# A minibinder against a surface of loops, strands and helix

A phenylalanine sat in a loop of the target, its greasy ring flanked by acidic side chains. The target was an Immunity MXAN-0049 protein domain-containing protein from Alphaproteobacteria, and the binder had 69 residues. All structures and binding changes came from computer prediction, with nothing measured at the bench.

Target sequence: MPISLYEFAVLEDQEWVLPVDDNYFEVFFGLDGRVLDTWDPPVMQRIADDDRVYLYSDFPWLGEHAPLLRKPAVDALAASLQPYGQLLPLRGEEVWLFNVTNVIDALNKERSQIVTFEDGDILAIERYAFHADRIGNAEIFKLPMRASSVFVNDVFVDRVRNAGLKTVSFKPVWTSDEAGSADP

Starting binder: SKRKRILKVLQENPRQIFGLPVTVEIKDEDGDEPEIVIRSPKGAEFFIKYNEDLFKKLEKDGIRYEIVR

This is the structural model for those sequences.
């Protein structure tokens, strides 16, 4: 059956929550899908700017690779998230990091539009294509790559929408109905 | 070109690529020395250190950069 995939998308006025100490950024970029047995919570802060007013979000923004959840999102989604990763508490702000541990080598490199540096290292994936058969019914996964986005399917997107969570957006990334597996 | 594709993705998805709440403007795109201007809420020293490997690869591919608040 067709699969529709999304990634978290930042809204223009959405609040950002970032670590207070520069060294903590490596913690977030170091997330590679392994289960973390020990966790020293980074201290986080809500970004303030004298010229701008940021809106409250149940998913304050850090990046597509590191969803953050405030308590209303945790309360609404914890059971749905449990099969796919860890909810890890942070300090300074009452937020949790969702560490996705469901890593699937699902990228279809032949059909994806990949932008590389001269040496062949991947800079970005301009247009994603996936192997639908490798994803199956997984609602949440990440790719085995540096700072992979967290990808979610339409079932998860509907859970978020039905929970009425505030200031969260999803960007459609790919659908299998044109490029994906046959439906015999 | 390859460099044009790099500039395009930097402008379209700067927050994902840099991992920070930044925007990117391209200057001198058609010239010999294209430059990305990155607006960041963090100081330039932190931003450069945080993305050191990325900036080295951009420089190797002939792209200059400037970070502003």
């Amino acid at each position: 059956m067709p699969i529709s995939l999304y990634e978290f998308a930042v809204l223009e006025d959405q609040e950002w929550v970032l670590p207070v100490d520069d060294n903590y950024f490596e913690v977030f970029f170091g997330l590679d899908g392994r289960v973390l047995d020990t966790w020293d919570p980074p201290v986080m802060q809500r970004i303030a700017d004298d010229d701008r007013v940021y809106l409250y979000s149940d998913f304050p923004w850090l990046g597509e690779h590191a969803p953050l959840l405030r308590k209303p999102a945790v309360d609404a989604l914890a059971a749905s998230l449990q099969p796919y990763g860890q909810l890890l508490p942070l300090r300074g702000e009452e937020v949790w990091l969702f560490n996705v541990t469901n890593v699937i080598d699902a990228l279809n490199k032949e059909r994806s539009q990949i932008v590389t540096f001269e040496d062949g290292d991947i800079l970005a994936i301009e247009r994603y294509a996936f192997h639908a058969d490798r994803i199956g019914n997984a609602e949440i996964f990440k790719l085995p790559m540096r700072a992979s986005s967290v990808f979610v399917n339409d079932v998860f997107v509907d859970r978020v929408r039905n929970a009425g969570l505030k200031t969260v957006s999803f960007k459609p990334v790919w659908t299998s109905d044109e490029a994906g597996s046959a439906d015999p | 070109s390859k460099r044009k594709r790099i500039l395009k993705v930097l402008q379209e998805n700067p927050r994902q690529i840099f991992g920070l709440p930044v925007t990117v403007e391209i200057k001198d795109e058609d010239g010999d020395e294209p430059e990305i201007v990155i607006r960041s809420p963090k100081g330039a020293e932190f931003f450069i250190k945080y993305n050191e490997d990325l900036f080295k690869k951009l420089e190797k591919d002939g792209i200059r950069y400037e970070i502003v608040r």

Each mutant was made from the best binder so far, called the parent, and compared with it.

## Helices 1 and 2 and the following loop

Val9Tyr and Pro21Val were tried together. In helix 1, Val9 had packed on target Val115, Leu123 and Glu126, while the loop residue Pro21 had lain against target Trp16 and Leu18. The resulting interface was plausibly far less stable, with no reliable pose predicted. Crowding by tyrosine or loosening of the loop could have been responsible.

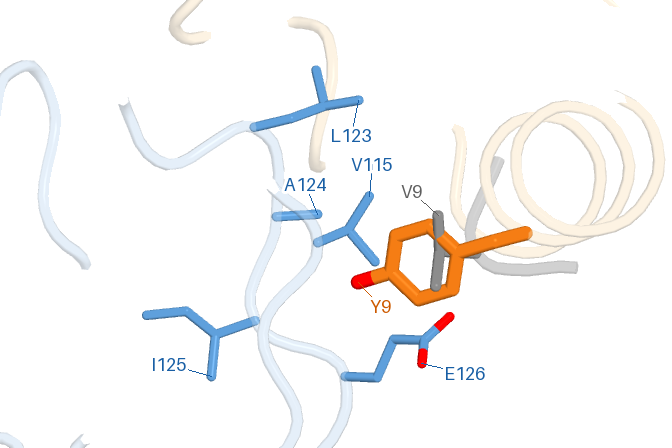
Val9Tyr near target Val115, Leu123 and Glu126, with the old side chain gray, the new one orange and target residues blue. Throughout, dashed lines are the polar contacts of just the one model drawn; the text goes by what most predictions agree on, which may be fewer bonds.

Arg5Tyr came with Gln16Arg. Arg5 had touched target Val115 and formed a salt bridge with Glu126; Gln16, in helix 2, had met target Glu64 and hydrogen-bonded to Ser149. The mutant behaved in the model as a badly compromised binder, without a dependable placement. Losing the salt bridge was one possible cause.

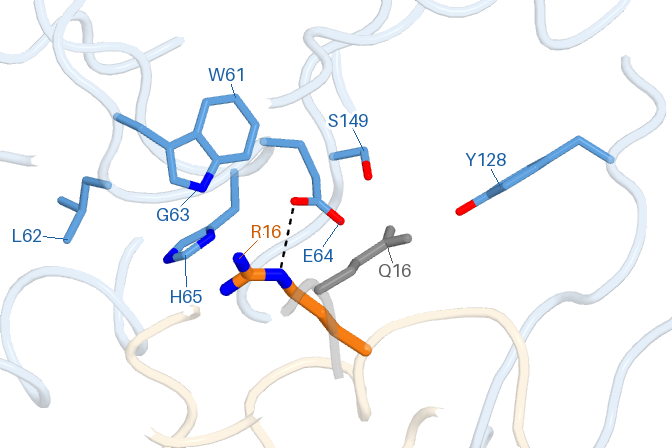
Gln16Arg near target Glu64, His65 and Ser149.

## Helix 3 and its neighbors

The next mutant combined Arg15Lys, Phe18Tyr and Asp61Ser. Arg15 had rested on target Val10, Phe18 had grazed target Phe29, and Asp61 had hydrogen-bonded to the backbone of target Glu118 despite their like charges. Predicted affinity fell sharply, and the pose became uncertain. The old contacts did not explain so large a loss from such mild edits.

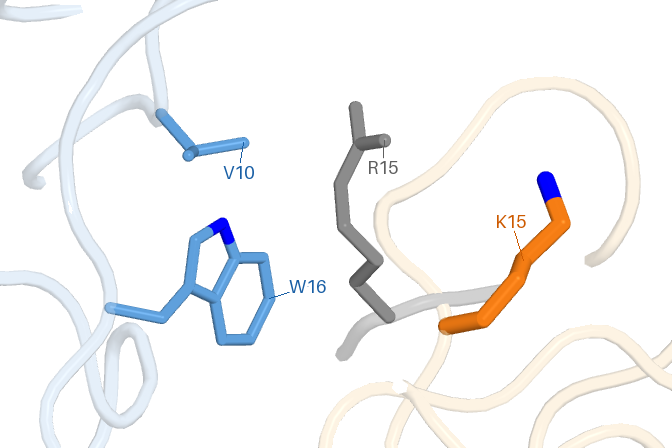
Arg15Lys near target Val10 and Trp16, overlaid on the parent's pose.

Lys57His, Leu58Lys and Lys60Glu all lay in helix 3. Lys57 and Leu58 had packed on target Phe117, with Lys57 also pairing with target Asp121; Lys60 had no lasting contact. With these edits, modelled binding weakened greatly and no convincing complex emerged. Losing both a salt bridge and a nonpolar partner for the ring probably contributed.

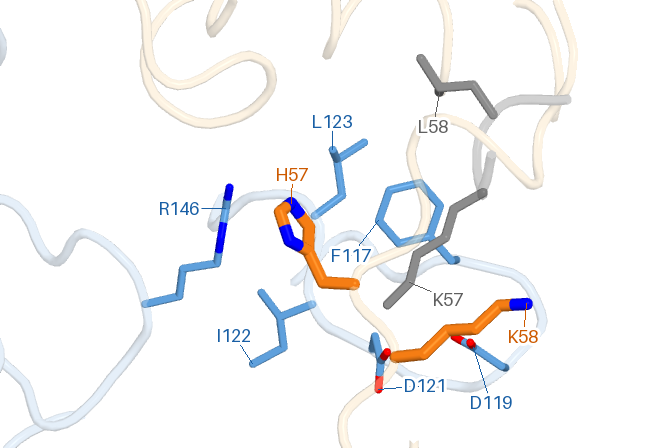
Lys57His and Leu58Lys near target Phe117, Asp119 and Asp121, overlaid on the parent's pose.

## The polar rim and the aromatic patch

Gln16His alone changed the residue that had touched target Glu64 and Ser149. When this edit was made, predicted binding stayed put, and the parent was kept. Histidine still packed on Glu64 and hydrogen-bonded to it instead of Ser149, apparently an even trade.

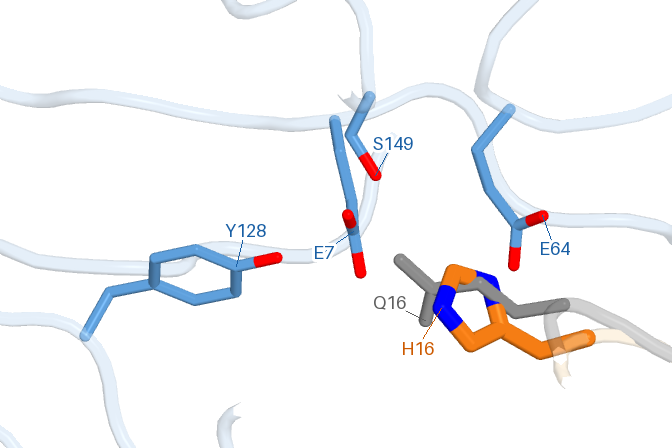
Gln16His near target Glu64 and Ser149.

Leu20Lys, Tyr50Glu and Leu54Glu replaced side chains that had packed on target Phe25, Phe29 and Phe117, respectively. The set appeared highly detrimental to computed binding, leaving no trustworthy pose. Charges were likely poor partners for these rings, especially negative ones on an already acidic surface.

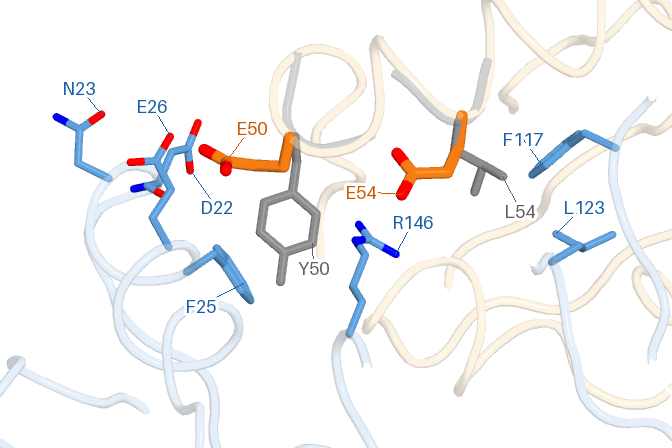
Tyr50Glu and Leu54Glu near target Phe25, Glu26 and Phe117, overlaid on the parent's pose.

Gln16Lys, Tyr50Leu and Leu58Val altered the residues facing target Glu64 and Ser149, Phe29, and Phe117, respectively. The modelled interface was much less stable, and its geometry was unresolved. The smaller side chains at 50 and 58 may have fallen short of the rings, though no edit was isolated.

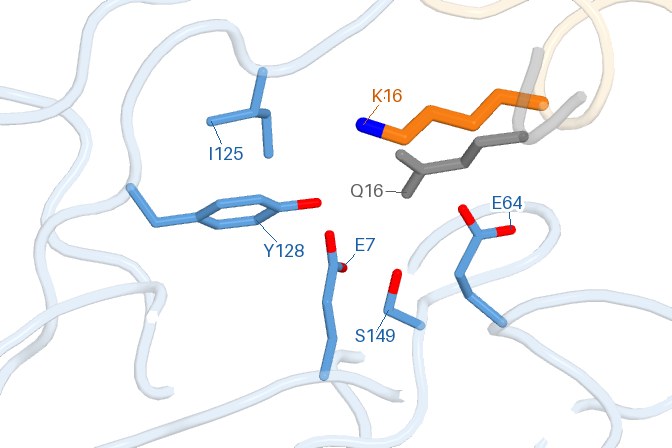
Gln16Lys near target Glu7, Glu64 and Ser149, overlaid on the parent's pose.

## Along the target's strands and beside Phe29

Ile17Trp changed a helix 2 residue that had packed on target Ala124. This variant was predicted to be a much poorer binder and could not be placed reliably. The indole was probably too bulky for a spot so near the target's strand.

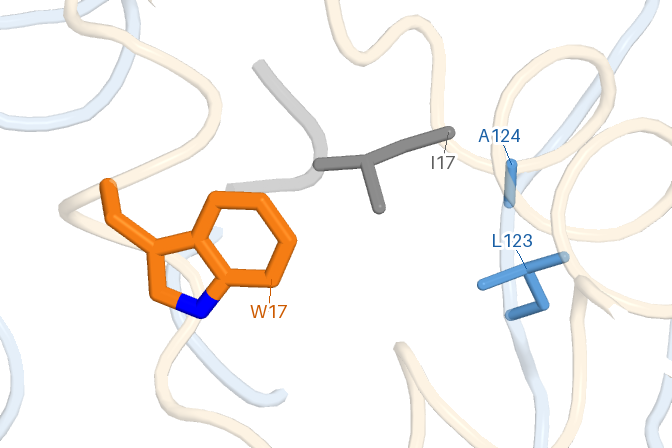
Ile17Trp near target Leu123 and Ala124, overlaid on the parent's pose.

Val9Lys returned to the valine lying on target Val115, Leu123 and Glu126. With lysine introduced, computed affinity dropped steeply and no firm pose remained. Although Glu126 offered an opposite charge, this result and the earlier tyrosine mutant suggested a need for something compact and nonpolar.

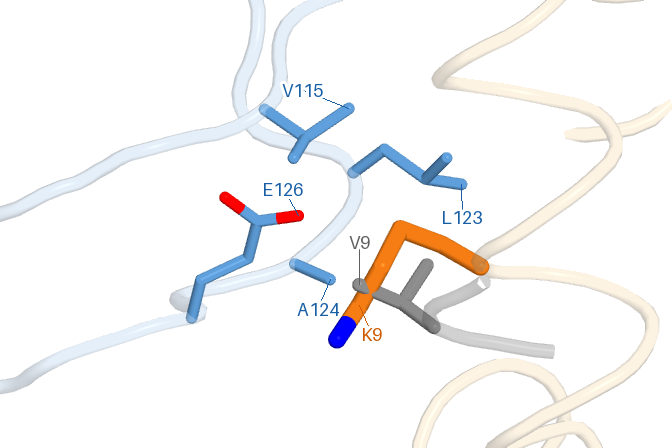
Val9Lys near target Val115, Leu123 and Glu126.

Gly19Leu added a side chain where the binder's loop had only brushed target Phe29. With it, predicted binding weakened severely, and the docking became doubtful. There was probably too little room for leucine.

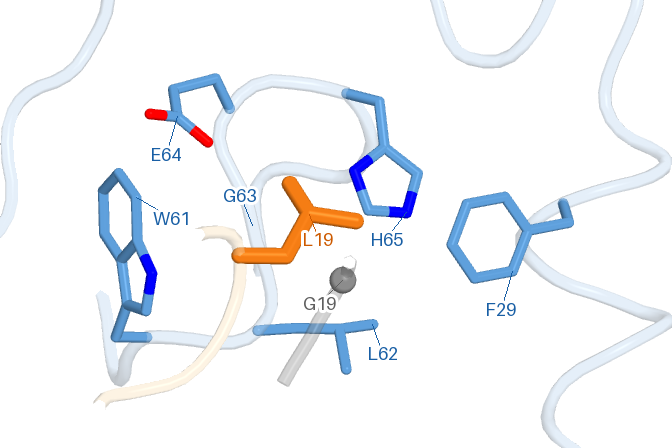
Gly19Leu near target Phe29, Leu62 and His65, overlaid on the parent's pose.

Lys8Arg and Leu20Gly were paired. Lys8 had formed a salt bridge with target Glu126, and Leu20 had leaned on target Phe25. Making both edits sent modelled binding far down, with no credible pose. Since arginine kept the charge, the missing leucine seemed the likelier cause.

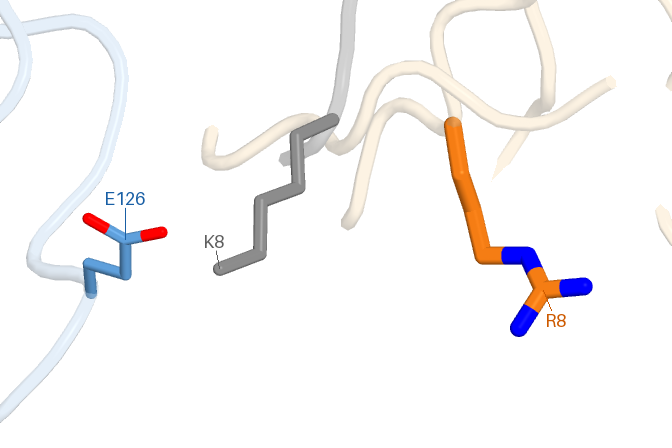
Lys8Arg near target Glu126, overlaid on the parent's pose.

## Facing the target's helix

Tyr50Trp enlarged the helix 3 ring that had packed on target Phe29. It appeared inconsequential for predicted binding and was not carried forward. Tryptophan reached both Phe25 and Phe29, while binder Phe46 gained contact with target Asp21 and binder Lys49 with target Asp22. The position seemed to accommodate a larger aromatic without profiting from it.

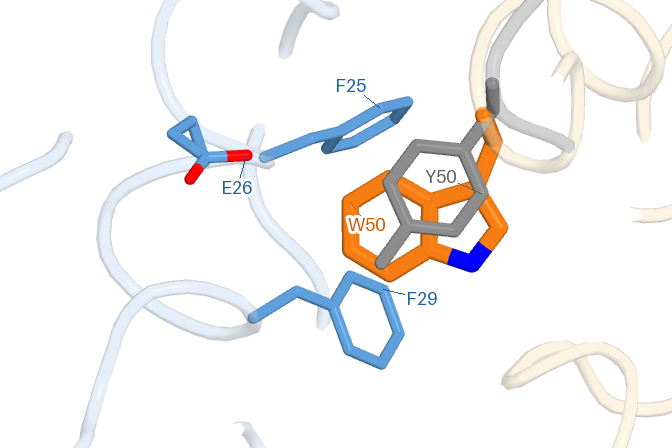
Tyr50Trp near target Phe25, Glu26 and Phe29.

Phe46Arg replaced a ring that had lain on target Asp22 and Phe25. The interface was plausibly more stable in the model, and this mutant became the parent. The pose shifted, and arginine hydrogen-bonded to the backbone of target Pro19. Binder Phe47 now packed on target Leu18 and Pro19, and binder Lys49 formed a salt bridge with target Asp22. A cation probably suited this acidic neighborhood, and the repositioning may have added to the gain.

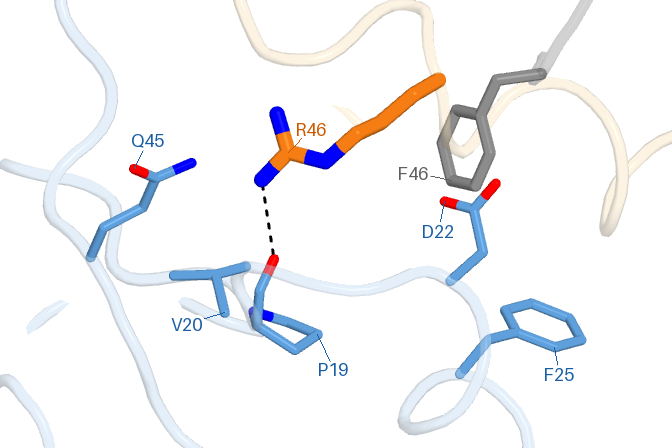
Phe46Arg near target Pro19, Asp22 and Phe25.

## The edges of the site

Gly19Val came with Lys42Trp. In the new parent, Gly19 had skimmed target Trp16 and Leu62, and Lys42 had lightly touched target Ile47 and Ala48. The mutant behaved as a far weaker binder in the prediction, lacking a settled pose. Branched valine may have crowded the loop as leucine seemed to, although tryptophan could have shared the blame.

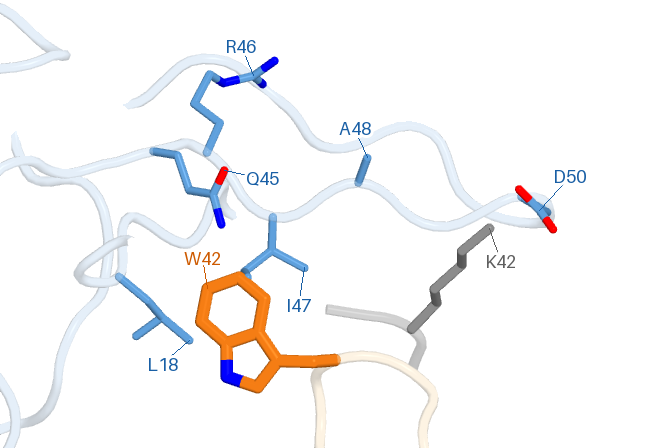
Lys42Trp near target Ile47 and Ala48, overlaid on the parent's pose.

Asn13Gln, Gly19Ala and Leu54Ile were combined. Asn13 had no persistent contact, Gly19 had only glancing ones, and Leu54 had packed on target Phe117. Predicted affinity rose, and all three edits were carried forward. Gln13 hydrogen-bonded to the backbone of target Ile125, Ala19 packed on target Phe29, and Ile54 stayed on Phe117. Binder Lys8 also regained its salt bridge with target Glu126. A methyl group perhaps fitted at 19 where larger groups had not, but the credit could not be divided.

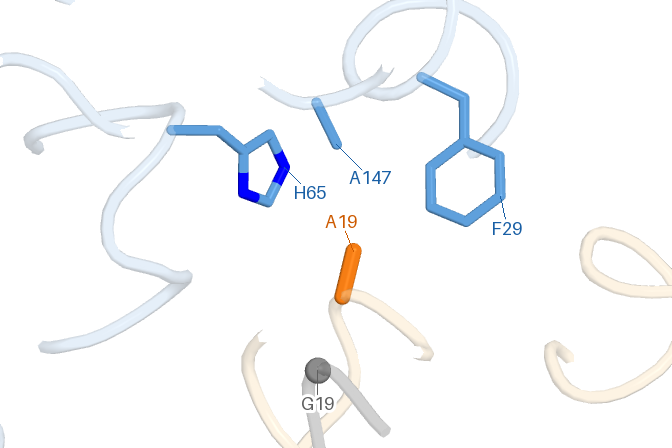
Gly19Ala near target Phe29 and His65.

Leu10Tyr changed a helix 1 residue resting on target Leu123. With this edit, computed binding weakened greatly, and the parent stood. Tyrosine still touched Leu123, but binder Ile6, Lys8 and Val9 lost their contacts with target Leu123, Glu126 and Ala124, respectively. The larger ring seemed to prise the helix away from the strands.

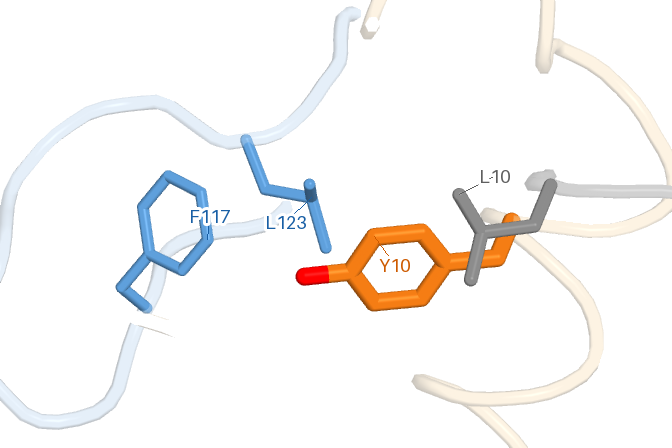
Leu10Tyr near target Phe117 and Leu123.

Gly43Met and Tyr50Phe both fell in helix 3. Gly43 had scarcely reached target Ile47. Tyr50 had by then packed on target Phe25, Glu26 and Phe29, with hydrogen bonds involving target Asp22 and Arg146. Making the pair raised predicted binding, and both were kept. Met43 packed on target Gln45, Ile47 and Ala48, while Phe50 lost the hydrogen bonds but covered target Asp22, Phe25, Glu26 and Phe29. Added packing plausibly outweighed those bonds, though neither edit was tested alone.

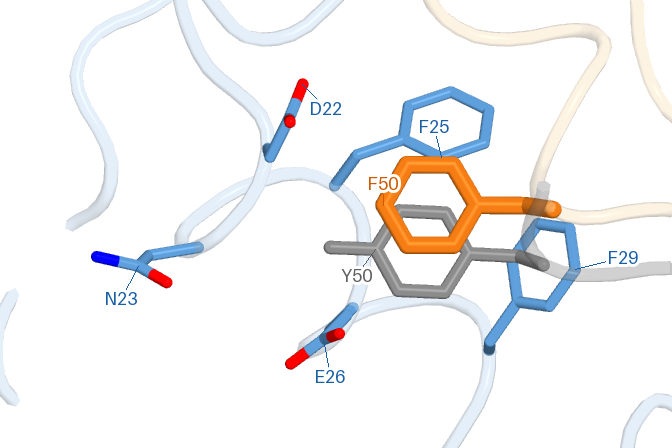
Tyr50Phe near target Asp22, Phe25, Glu26 and Phe29.

## What the target wanted

The best design carried Asn13Gln, Gly19Ala, Gly43Met, Phe46Arg, Tyr50Phe and Leu54Ile. It was predicted to bind far better than the start, with a confidently modelled interface. Arg46 now formed a salt bridge with target Asp22, while the contacts of Gln13, Ala19 and Ile54 were no longer evident.

Final binder: SKRKRILKVLQEQPRQIFALPVTVEIKDEDGDEPEIVIRSPKMAERFIKFNEDIFKKLEKDGIRYEIVR

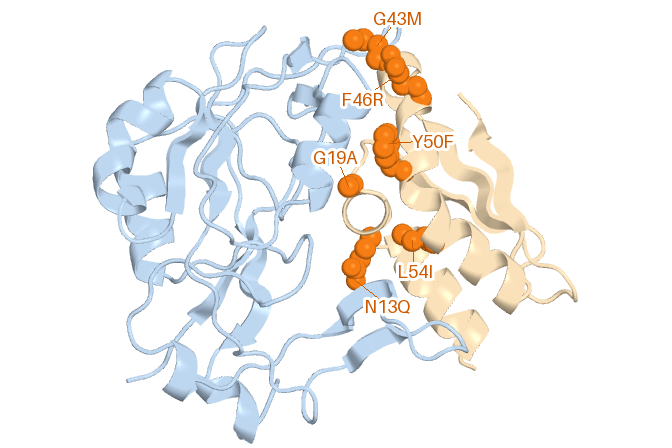
The final complex, with the target pale blue, the binder pale orange and side chains differing from the start as orange spheres.

The predictions favored aliphatic side chains at binder positions 6, 9, 10 and 17, fitted against target Val115, Leu123 and Ala124. They favored nonpolar cover for the target's phenylalanines: leucine at 20 and aromatics at 47 and 50 for Phe25 and Phe29, and leucine at 58 for Phe117. Methionine at 43 extended the packing to target Ile47.

Positive charges suited the acidic rim, with binder Arg5 and Lys8 at target Glu126, Arg46 and Lys49 at Asp22, and Lys57 at Asp119 and Asp121. Binder position 16 accepted glutamine or histidine.

The predictions argued against bulky rings at binder positions 9, 10 and 17, anything larger than alanine at 19, and charge at 9. Mutants that charged or shortened residues 20, 50, 54 or 58 also fared poorly, although those edits were only ever tried in combination.